Scientist: The target is an actinomycete protein containing a pyridoxamine 5'-phosphate oxidase N-terminal domain: MTSAQERFGSARVARLATVGSNPAGSNPVGSNTVESNTVGSETVPHLVPIVFALDSDGRTDAIYSCVDHKPKRTQRLRRLANIAANPAVSLLVDHYDDDWTALWWVRVDGRAAVVDADSPAGSTAIDVLAEKYAQYRTDRPDGPVIVVRDLRWHEWVARP

The starting antibody Fv, numbered sequentially along each chain, is: VH: QVQLVQSGGEVKKPGASVKVSCKASGYTSTGAYSSWVRQAPGQGLEWMGWIDIYIDMTKYAQKVQGRVSMTIDTHTSTANMELRSLRSDDTAVYYCAKEYIIIKPDGEYTNIAVWGQGTTVTVSS VL: DVVMTQSPLSLPVTLGQPASISCRSSQSLEKGNRKRGLSWFQQRPGQSPRRLIYKTSNRASGVPDRFSGSGSGTDFTLKISRVEAEDVGVYYCMQTLNARYTFGGGTKVEIK

Predicted starting complex, target first:
Amino acid sequence: MTSAQERFGSARVARLATVGSNPAGSNPVGSNTVESNTVGSETVPHLVPIVFALDSDGRTDAIYSCVDHKPKRTQRLRRLANIAANPAVSLLVDHYDDDWTALWWVRVDGRAAVVDADSPAGSTAIDVLAEKYAQYRTDRPDGPVIVVRDLRWHEWVARP
Amino acid sequence: QVQLVQSGGEVKKPGASVKVSCKASGYTSTGAYSSWVRQAPGQGLEWMGWIDIYIDMTKYAQKVQGRVSMTIDTHTSTANMELRSLRSDDTAVYYCAKEYIIIKPDGEYTNIAVWGQGTTVTVSS
Amino acid sequence: DVVMTQSPLSLPVTLGQPASISCRSSQSLEKGNRKRGLSWFQQRPGQSPRRLIYKTSNRASGVPDRFSGSGSGTDFTLKISRVEAEDVGVYYCMQTLNARYTFGGGTKVEIK
Repeated sequence: MTSAQERFGSARVARLATVGSNPAGSNPVGSNTVESNTVGSETVPHLVPIVFALDSDGRTDAIYSCVDHKPKRTQRLRRLANIAANPAVSLLVDHYDDDWTALWWVRVDGRAAVVDADSPAGSTAIDVLAEKYAQYRTDRPDGPVIVVRDLRWHEWVARP
Repeated sequence: QVQLVQSGGEVKKPGASVKVSCKASGYTSTGAYSSWVRQAPGQGLEWMGWIDIYIDMTKYAQKVQGRVSMTIDTHTSTANMELRSLRSDDTAVYYCAKEYIIIKPDGEYTNIAVWGQGTTVTVSS
Repeated sequence: DVVMTQSPLSLPVTLGQPASISCRSSQSLEKGNRKRGLSWFQQRPGQSPRRLIYKTSNRASGVPDRFSGSGSGTDFTLKISRVEAEDVGVYYCMQTLNARYTFGGGTKVEIK
């Protein structure tokens, strides 16, 4: 594992960026327009904190995160809808210290998919997450699982 | 809706190999996972294996371990299953199946399972 | 491998009456505090299988509400509240908790 992967993987929370659309208005006006799920005419960034796990010991490098199986709020589900429409995602971990020679951040860009908890990918991801978070060992998640692949690493580390 | 169309039936001799293909038509973003099930004449369903390219893993039933290979070609949305060293008890209808999640604009999600029409493989002398 | 045992093997039913099919696994299908990995399939004569129930009790899209699933641990049940003529066929349970999935032997439902 590289230095960036070690810094990122050791963090407990990352910020997940996904891309969505705001509604531009009501249904499209054209008589032959059939896209019932047209969601706005502009691109909107969406950013939320997540718990996650980096799987670098397997057959592929991946980042996993899971959601509640019955989300009650639209904002929890927006990341899933965004990923379904546009799989491009970014994740950020950073470290702030008043000693600015100790600052760093790591960004990972990748492609996300959403899989069922009981699928092979979903079950594997939850097992890896449960190694990192004891809460998942006692209350195993059964909702959708986000799998991020094709990882591209970027980092910045302050000089002493 | 996703539809799975399988290759045509085949007659093979013992010791030969067979390759069954399964092409997904329609929505293709869910093509990373596929499973295979066979059914011998007059018998129940027998799971053969799955392939999941999100985690780059395959798993095969013990009965066919070592004789079967499964792949997914994401460019053509085609899953393939090859069974080698055929025996008469490999005579069966072979089904492919896929499971995936559809996420609605309101954030609701639905788990979908679809099956191919089946491919008859007959192994006889 | 997990052995799935269905009963009965054959289930003659009267139209409009309830039907119940049992499935038992050789080991618990729960992981953590969640019941997981049990699906039910229907195969009508001459057709490909279709999924009725997943995750023990969730009805698949397009499945009538007369079908319901329940169970936990090693014991699982598929119920049809009022059998219709189109329900004739063979029903299979399948576990997906273990990496090597396994089907039950099947239960043939027929109208008497």

Where does it sit?

Colleague: Heavy-chain CDR-H1 and H2 gather around the target's helical Pro120 and Ala121, with H2 reaching strand residues Val115 and Arg149. H3 spans Leu80, Val114 and Pro144. Basic light-chain residues face target loops carrying Asp116, Asp118, Asp139 and Asp142. Every structure and outcome here is computed, and none has experimental support.

Scientist: What does the first candidate, heavy-chain Y54D, do?

Colleague: It gives a predicted gain and becomes the working design. This H2 residue stops packing against the target's Ala113 and Val115 but keeps its backbone hydrogen bond to Arg149. A small acidic side chain may suit that arginine's surroundings better than a bulky ring. Light-chain Asn33 also gains a hydrogen bond to the target's Arg140 backbone.

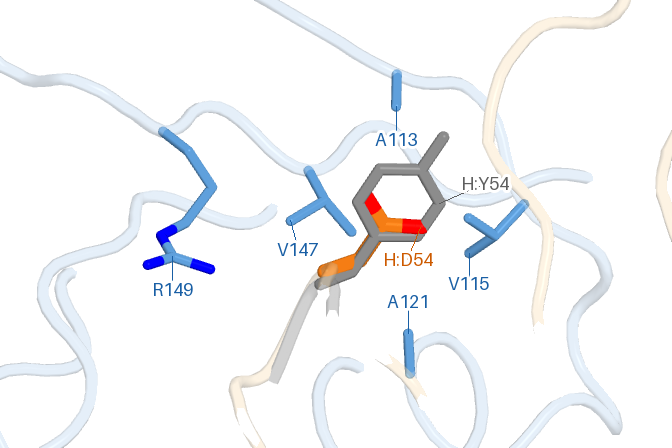
Heavy-chain Y54D near Ala113, Val115 and Arg149, with the old side chain gray, the new one orange and target residues blue. These views use one predicted model apiece and draw its polar contacts as dashes; the description keeps to bonds found in a majority of the models.

Scientist: And heavy-chain I53P, next door?

Colleague: That is a better predicted binder, so it carries forward. Both residues hydrogen-bond to the target's Arg149 through the backbone, leaving the contacts no help in explaining it. Proline may steady H2 in a useful shape.

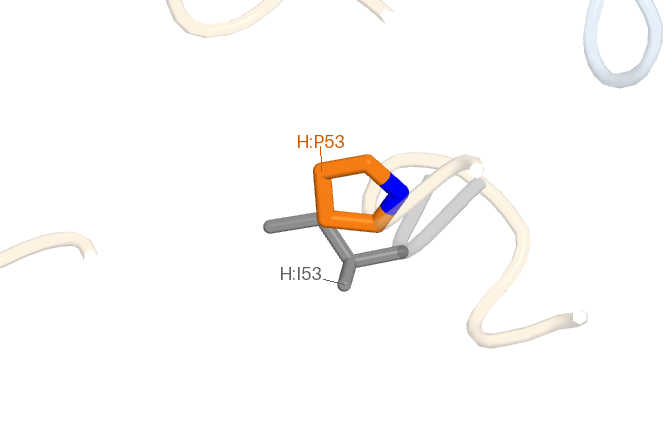
Heavy-chain I53P, with no target residue near enough to be drawn.

Scientist: How about heavy-chain D54N and I101L with light-chain R34K?

Colleague: The combination is superior by the score and becomes the working design. Heavy-chain Asn54 keeps the Arg149 backbone bond and a Val115 contact that Asp54 has by now acquired, so a negative charge seems unnecessary there. In H3, Leu101 adds the target's Val114 to Val115, Asp116 and Pro144, perhaps fitting that largely nonpolar patch better. In L1, Lys34 gives up arginine's contacts with His69 and salt bridge to Asp142, but still pairs with Asp139 and bonds to the Arg140 backbone. No single mutation can take the credit.

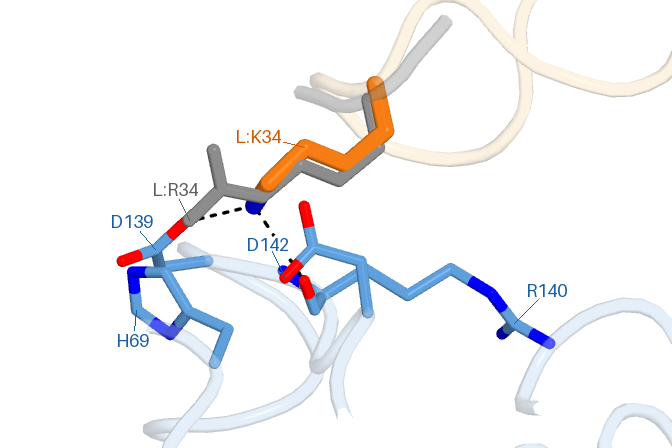
Light-chain R34K beside target His69, Asp139, Arg140 and Asp142.

Scientist: What happens with light-chain N33R?

Colleague: The prediction hardly moves, and Asn33 stays. In L1 it hydrogen-bonds to the target's Asp139 and the Arg140 backbone, whereas arginine only grazes Thr138. Those bonds appear dispensable.

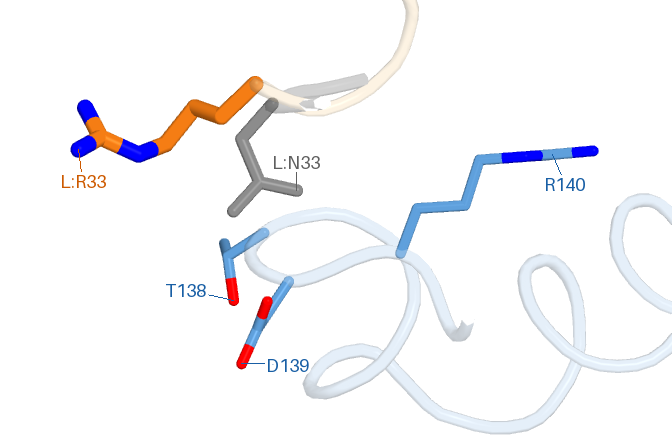
Light-chain N33R near target Thr138, Asp139 and Arg140.

Scientist: Take heavy-chain D52M and L101I with light-chain K55N.

Colleague: A large predicted loss results, so the working design stands. In H2, Met52 still lies against the target's Pro120 and Ala121 but loses aspartate's hydrogen bond to the Ala121 backbone. Ile101 loses Val114 and Pro144, and L2's Asn55 cannot replace lysine's salt bridge to Asp116. Heavy-chain Asp56 also loses its salt bridge to Arg149. Any of these could contribute.

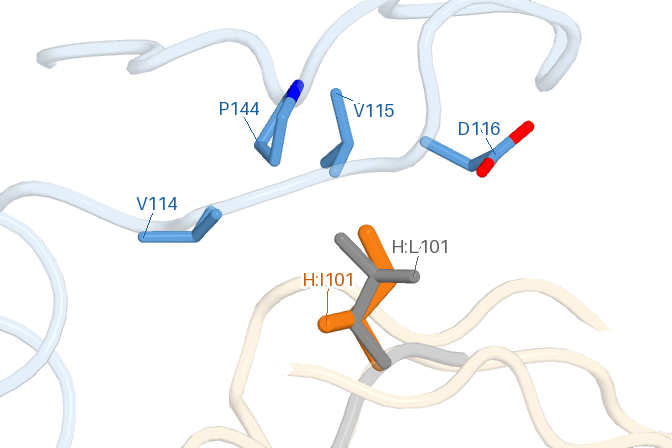
Heavy-chain L101I among target Val114, Val115, Asp116 and Pro144.

Scientist: What of heavy-chain I103V and E108S with light-chain R36N?

Colleague: They come out about level and are not kept. In H3, the smaller Val103 still covers the target's nonpolar Leu80, Ala84 and Val114, while position 108 merely brushes Leu77 either way. In L1, Asn36 trades packing against Asp118 for a hydrogen bond to Asp142, and light-chain Lys55 gains a salt bridge to Asp118.

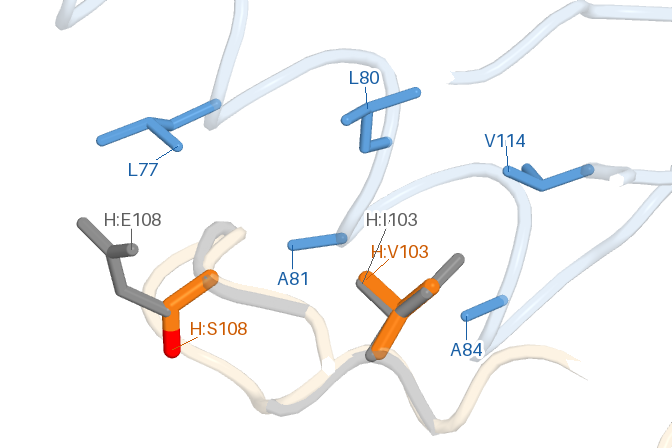
Heavy-chain I103V and E108S with target Leu77, Leu80, Ala81, Ala84 and Val114.

Scientist: And reversing a charge, with light-chain R36D?

Colleague: It scores much the same, and Arg36 remains. Packing against the target's Asp118 gives way to two negative charges close together, which would normally repel. Light-chain Lys55 gains a hydrogen bond to the Asp142 backbone and might compensate, or position 36 may simply matter little.

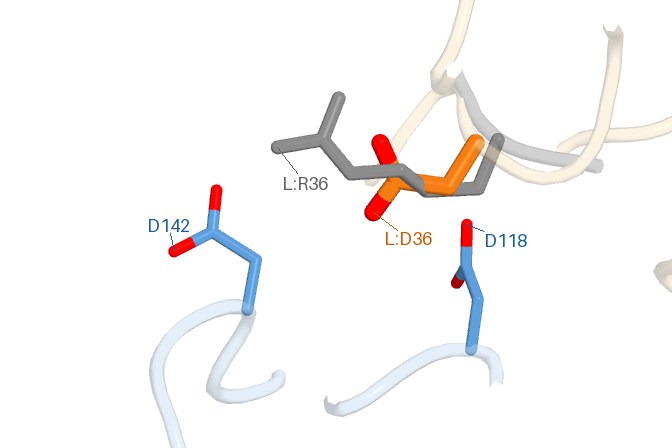
Light-chain R36D near target Asp118 and Asp142.

Scientist: How do heavy-chain Y33W, D52E and N54G fare together?

Colleague: This candidate is a poorer predicted binder and is set aside. In H1, Trp33 covers the target's Ser119 and Pro120 as tyrosine does. Glu52 keeps the negative charge but loses the Ala121 backbone bond, perhaps because it is too long. Gly54 retains the Arg149 backbone bond but has no side chain to lay against Val115. The bridge from heavy-chain Asp56 to Arg149 disappears again. I suspect a disturbed H2, though the mutations cannot be separated.

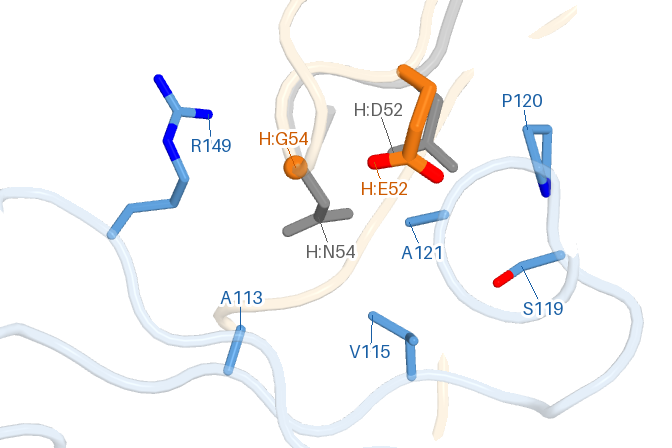
Heavy-chain D52E and N54G near target Val115, Pro120, Ala121 and Arg149.

Scientist: What about heavy-chain E108F and Y109L with light-chain K55R?

Colleague: By the score it is a draw, leaving the working design unchanged. In H3, Phe108 has no lasting contact where glutamate skims the target's Leu77. Leu109 takes over tyrosine's packing against Pro144, though heavy-chain Leu101 loses touch with that proline. Light-chain Arg55 bridges Asp118 as well as Asp116, with no net benefit in this combination.

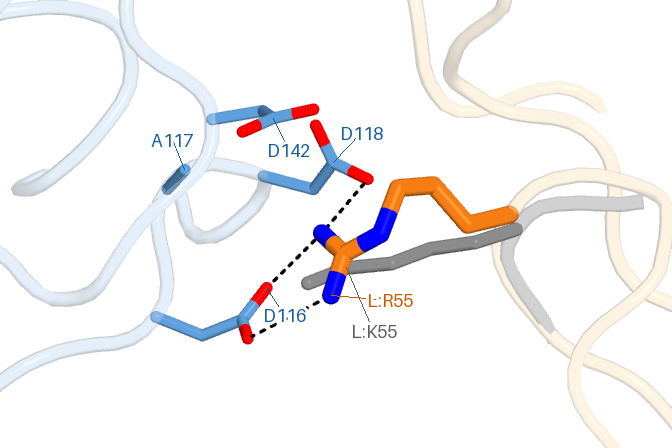
Light-chain K55R beside target Asp116, Asp118 and Asp142.

Scientist: Does heavy-chain G107S change anything?

Colleague: The prediction is essentially flat, so glycine stays. At this H3 position it only skirts the target helix at Leu77, Leu80 and Ala81. Serine rests against Leu77, and heavy-chain Ile103 picks up Ala81, but this extra packing seems to count for little.

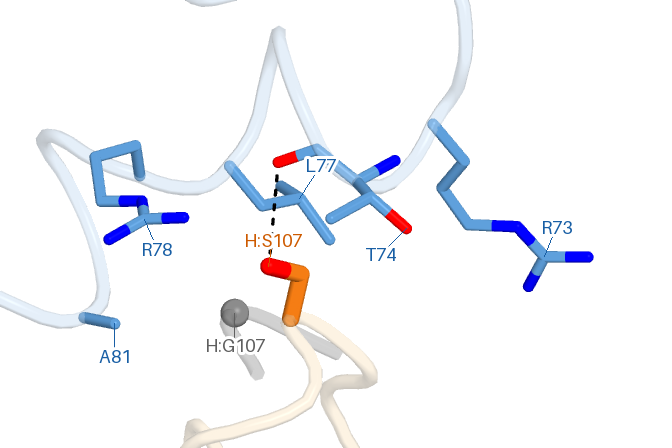
Heavy-chain G107S near target Leu77, Arg78 and Ala81.

Scientist: And light-chain G37L?

Colleague: Neither a predicted gain nor a loss emerges, and it is not adopted. Leucine packs against the target's Asp118, which this L1 glycine scarcely reaches, and light-chain Lys55 gains a salt bridge there. Meanwhile light-chain Lys34 loses its bonds to Asp139 and Arg140. The changes may cancel.

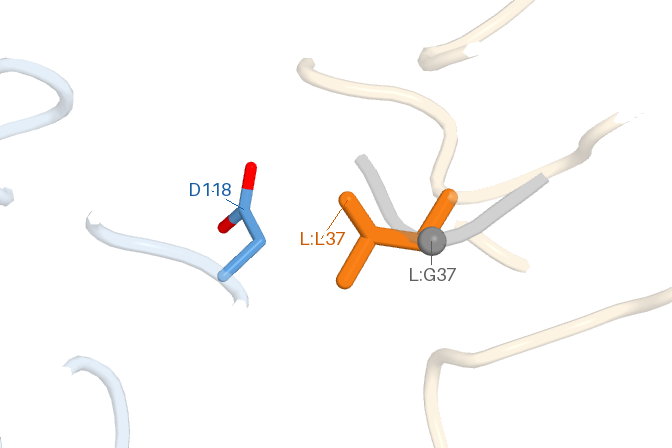
Light-chain G37L next to target Asp118.

Scientist: What comes of heavy-chain D52W and D56S with light-chain N33S?

Colleague: That candidate is far inferior by the score and is dropped. Bulky Trp52 touches the target's Val115 and Ala121 but loses Pro120 and the Ala121 backbone bond. Ser56 has no stable contact to replace the Arg149 salt bridge, and heavy-chain Pro53 loses its bond to that arginine too. Light-chain Ser33 keeps only the Asp139 hydrogen bond. Since N33R sheds those L1 bonds without predicted cost, H2 is the likelier cause.

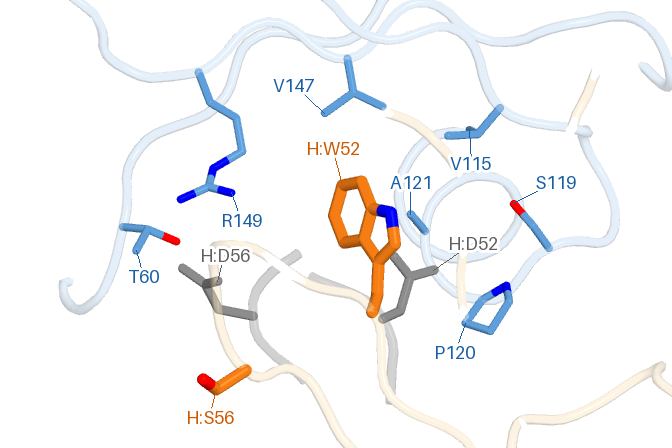
Heavy-chain D52W and D56S near target Val115, Pro120, Ala121 and Arg149.

Scientist: How does heavy-chain W50Y compare?

Colleague: It is a comparable predicted binder, and Trp50 is retained. Either ring at this H2 position packs against the target's Pro120, consistent with proline's liking for aromatic faces. Heavy-chain Ile55 shifts its contact from Pro120 to Thr124 at no apparent cost.

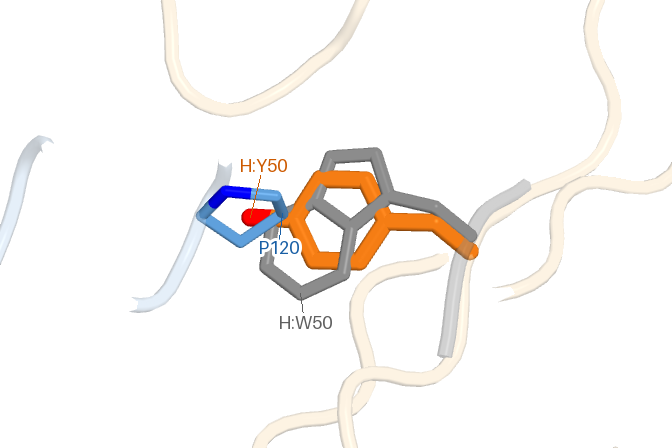
Heavy-chain W50Y against target Pro120.

Scientist: And light-chain R36N on its own?

Colleague: The score shows no real change, so the working design holds. Asparagine packs against the target's Asp118 as arginine does. New salt bridges, from light-chain Lys55 to Asp118 and heavy-chain Glu108 to the target's Lys72, bring no net advantage. Position 36 appears not to need a positive charge.

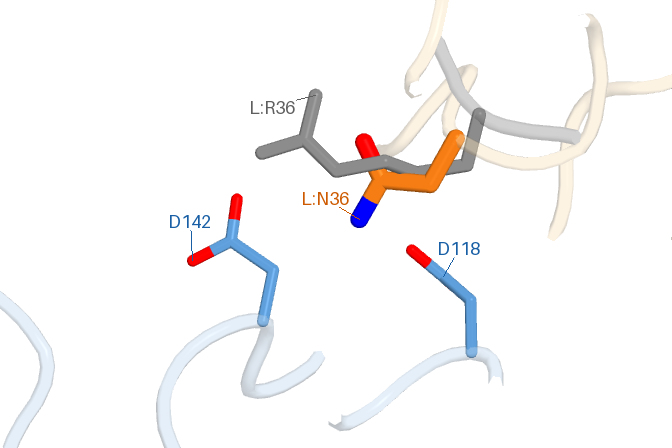
Light-chain R36N beside target Asp118 and Asp142.

Scientist: Which design is best overall?

Colleague: The one carrying heavy-chain I53P, Y54N and I101L with light-chain R34K. It is a far better predicted binder than the start, with a confidently modelled interface: VH: QVQLVQSGGEVKKPGASVKVSCKASGYTSTGAYSSWVRQAPGQGLEWMGWIDPNIDMTKYAQKVQGRVSMTIDTHTSTANMELRSLRSDDTAVYYCAKEYLIIKPDGEYTNIAVWGQGTTVTVSS VL: DVVMTQSPLSLPVTLGQPASISCRSSQSLEKGNKKRGLSWFQQRPGQSPRRLIYKTSNRASGVPDRFSGSGSGTDFTLKISRVEAEDVGVYYCMQTLNARYTFGGGTKVEIK

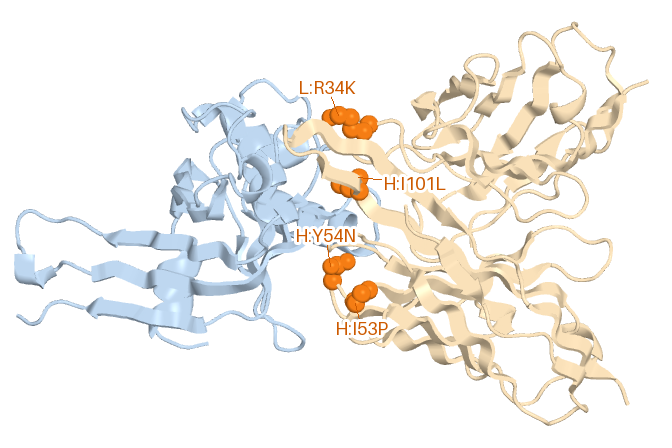
The final complex, with the target pale blue, the binder pale orange and side chains that differ from the start as orange spheres.

Scientist: So what does this target want from a binder?

Colleague: The predictions favor a heavy-chain H2 with proline at 53 and a small polar residue at 54, both bonding through the backbone to the target's Arg149. They also favor keeping heavy-chain Asp52 for the Ala121 backbone and Asp56 for Arg149. Every predicted loss breaks both of those aspartate contacts, although always in a candidate with several mutations.

The best design sets heavy-chain aromatics at 33 and 50 against the target's Pro120, and nonpolar side chains at 101, 103 and 109 over Leu80, Val114, Val115 and Pro144. Light-chain Lys31, Lys34 and Lys55 meet the target's Asp127, Asp139 and Asp116. Extra contacts from light-chain 37 or heavy-chain 107 bring no predicted gain, and light-chain 33 and 36 tolerate change. The main things to avoid are longer or bulkier side chains at heavy-chain 52 and changes that loosen H2 from Arg149.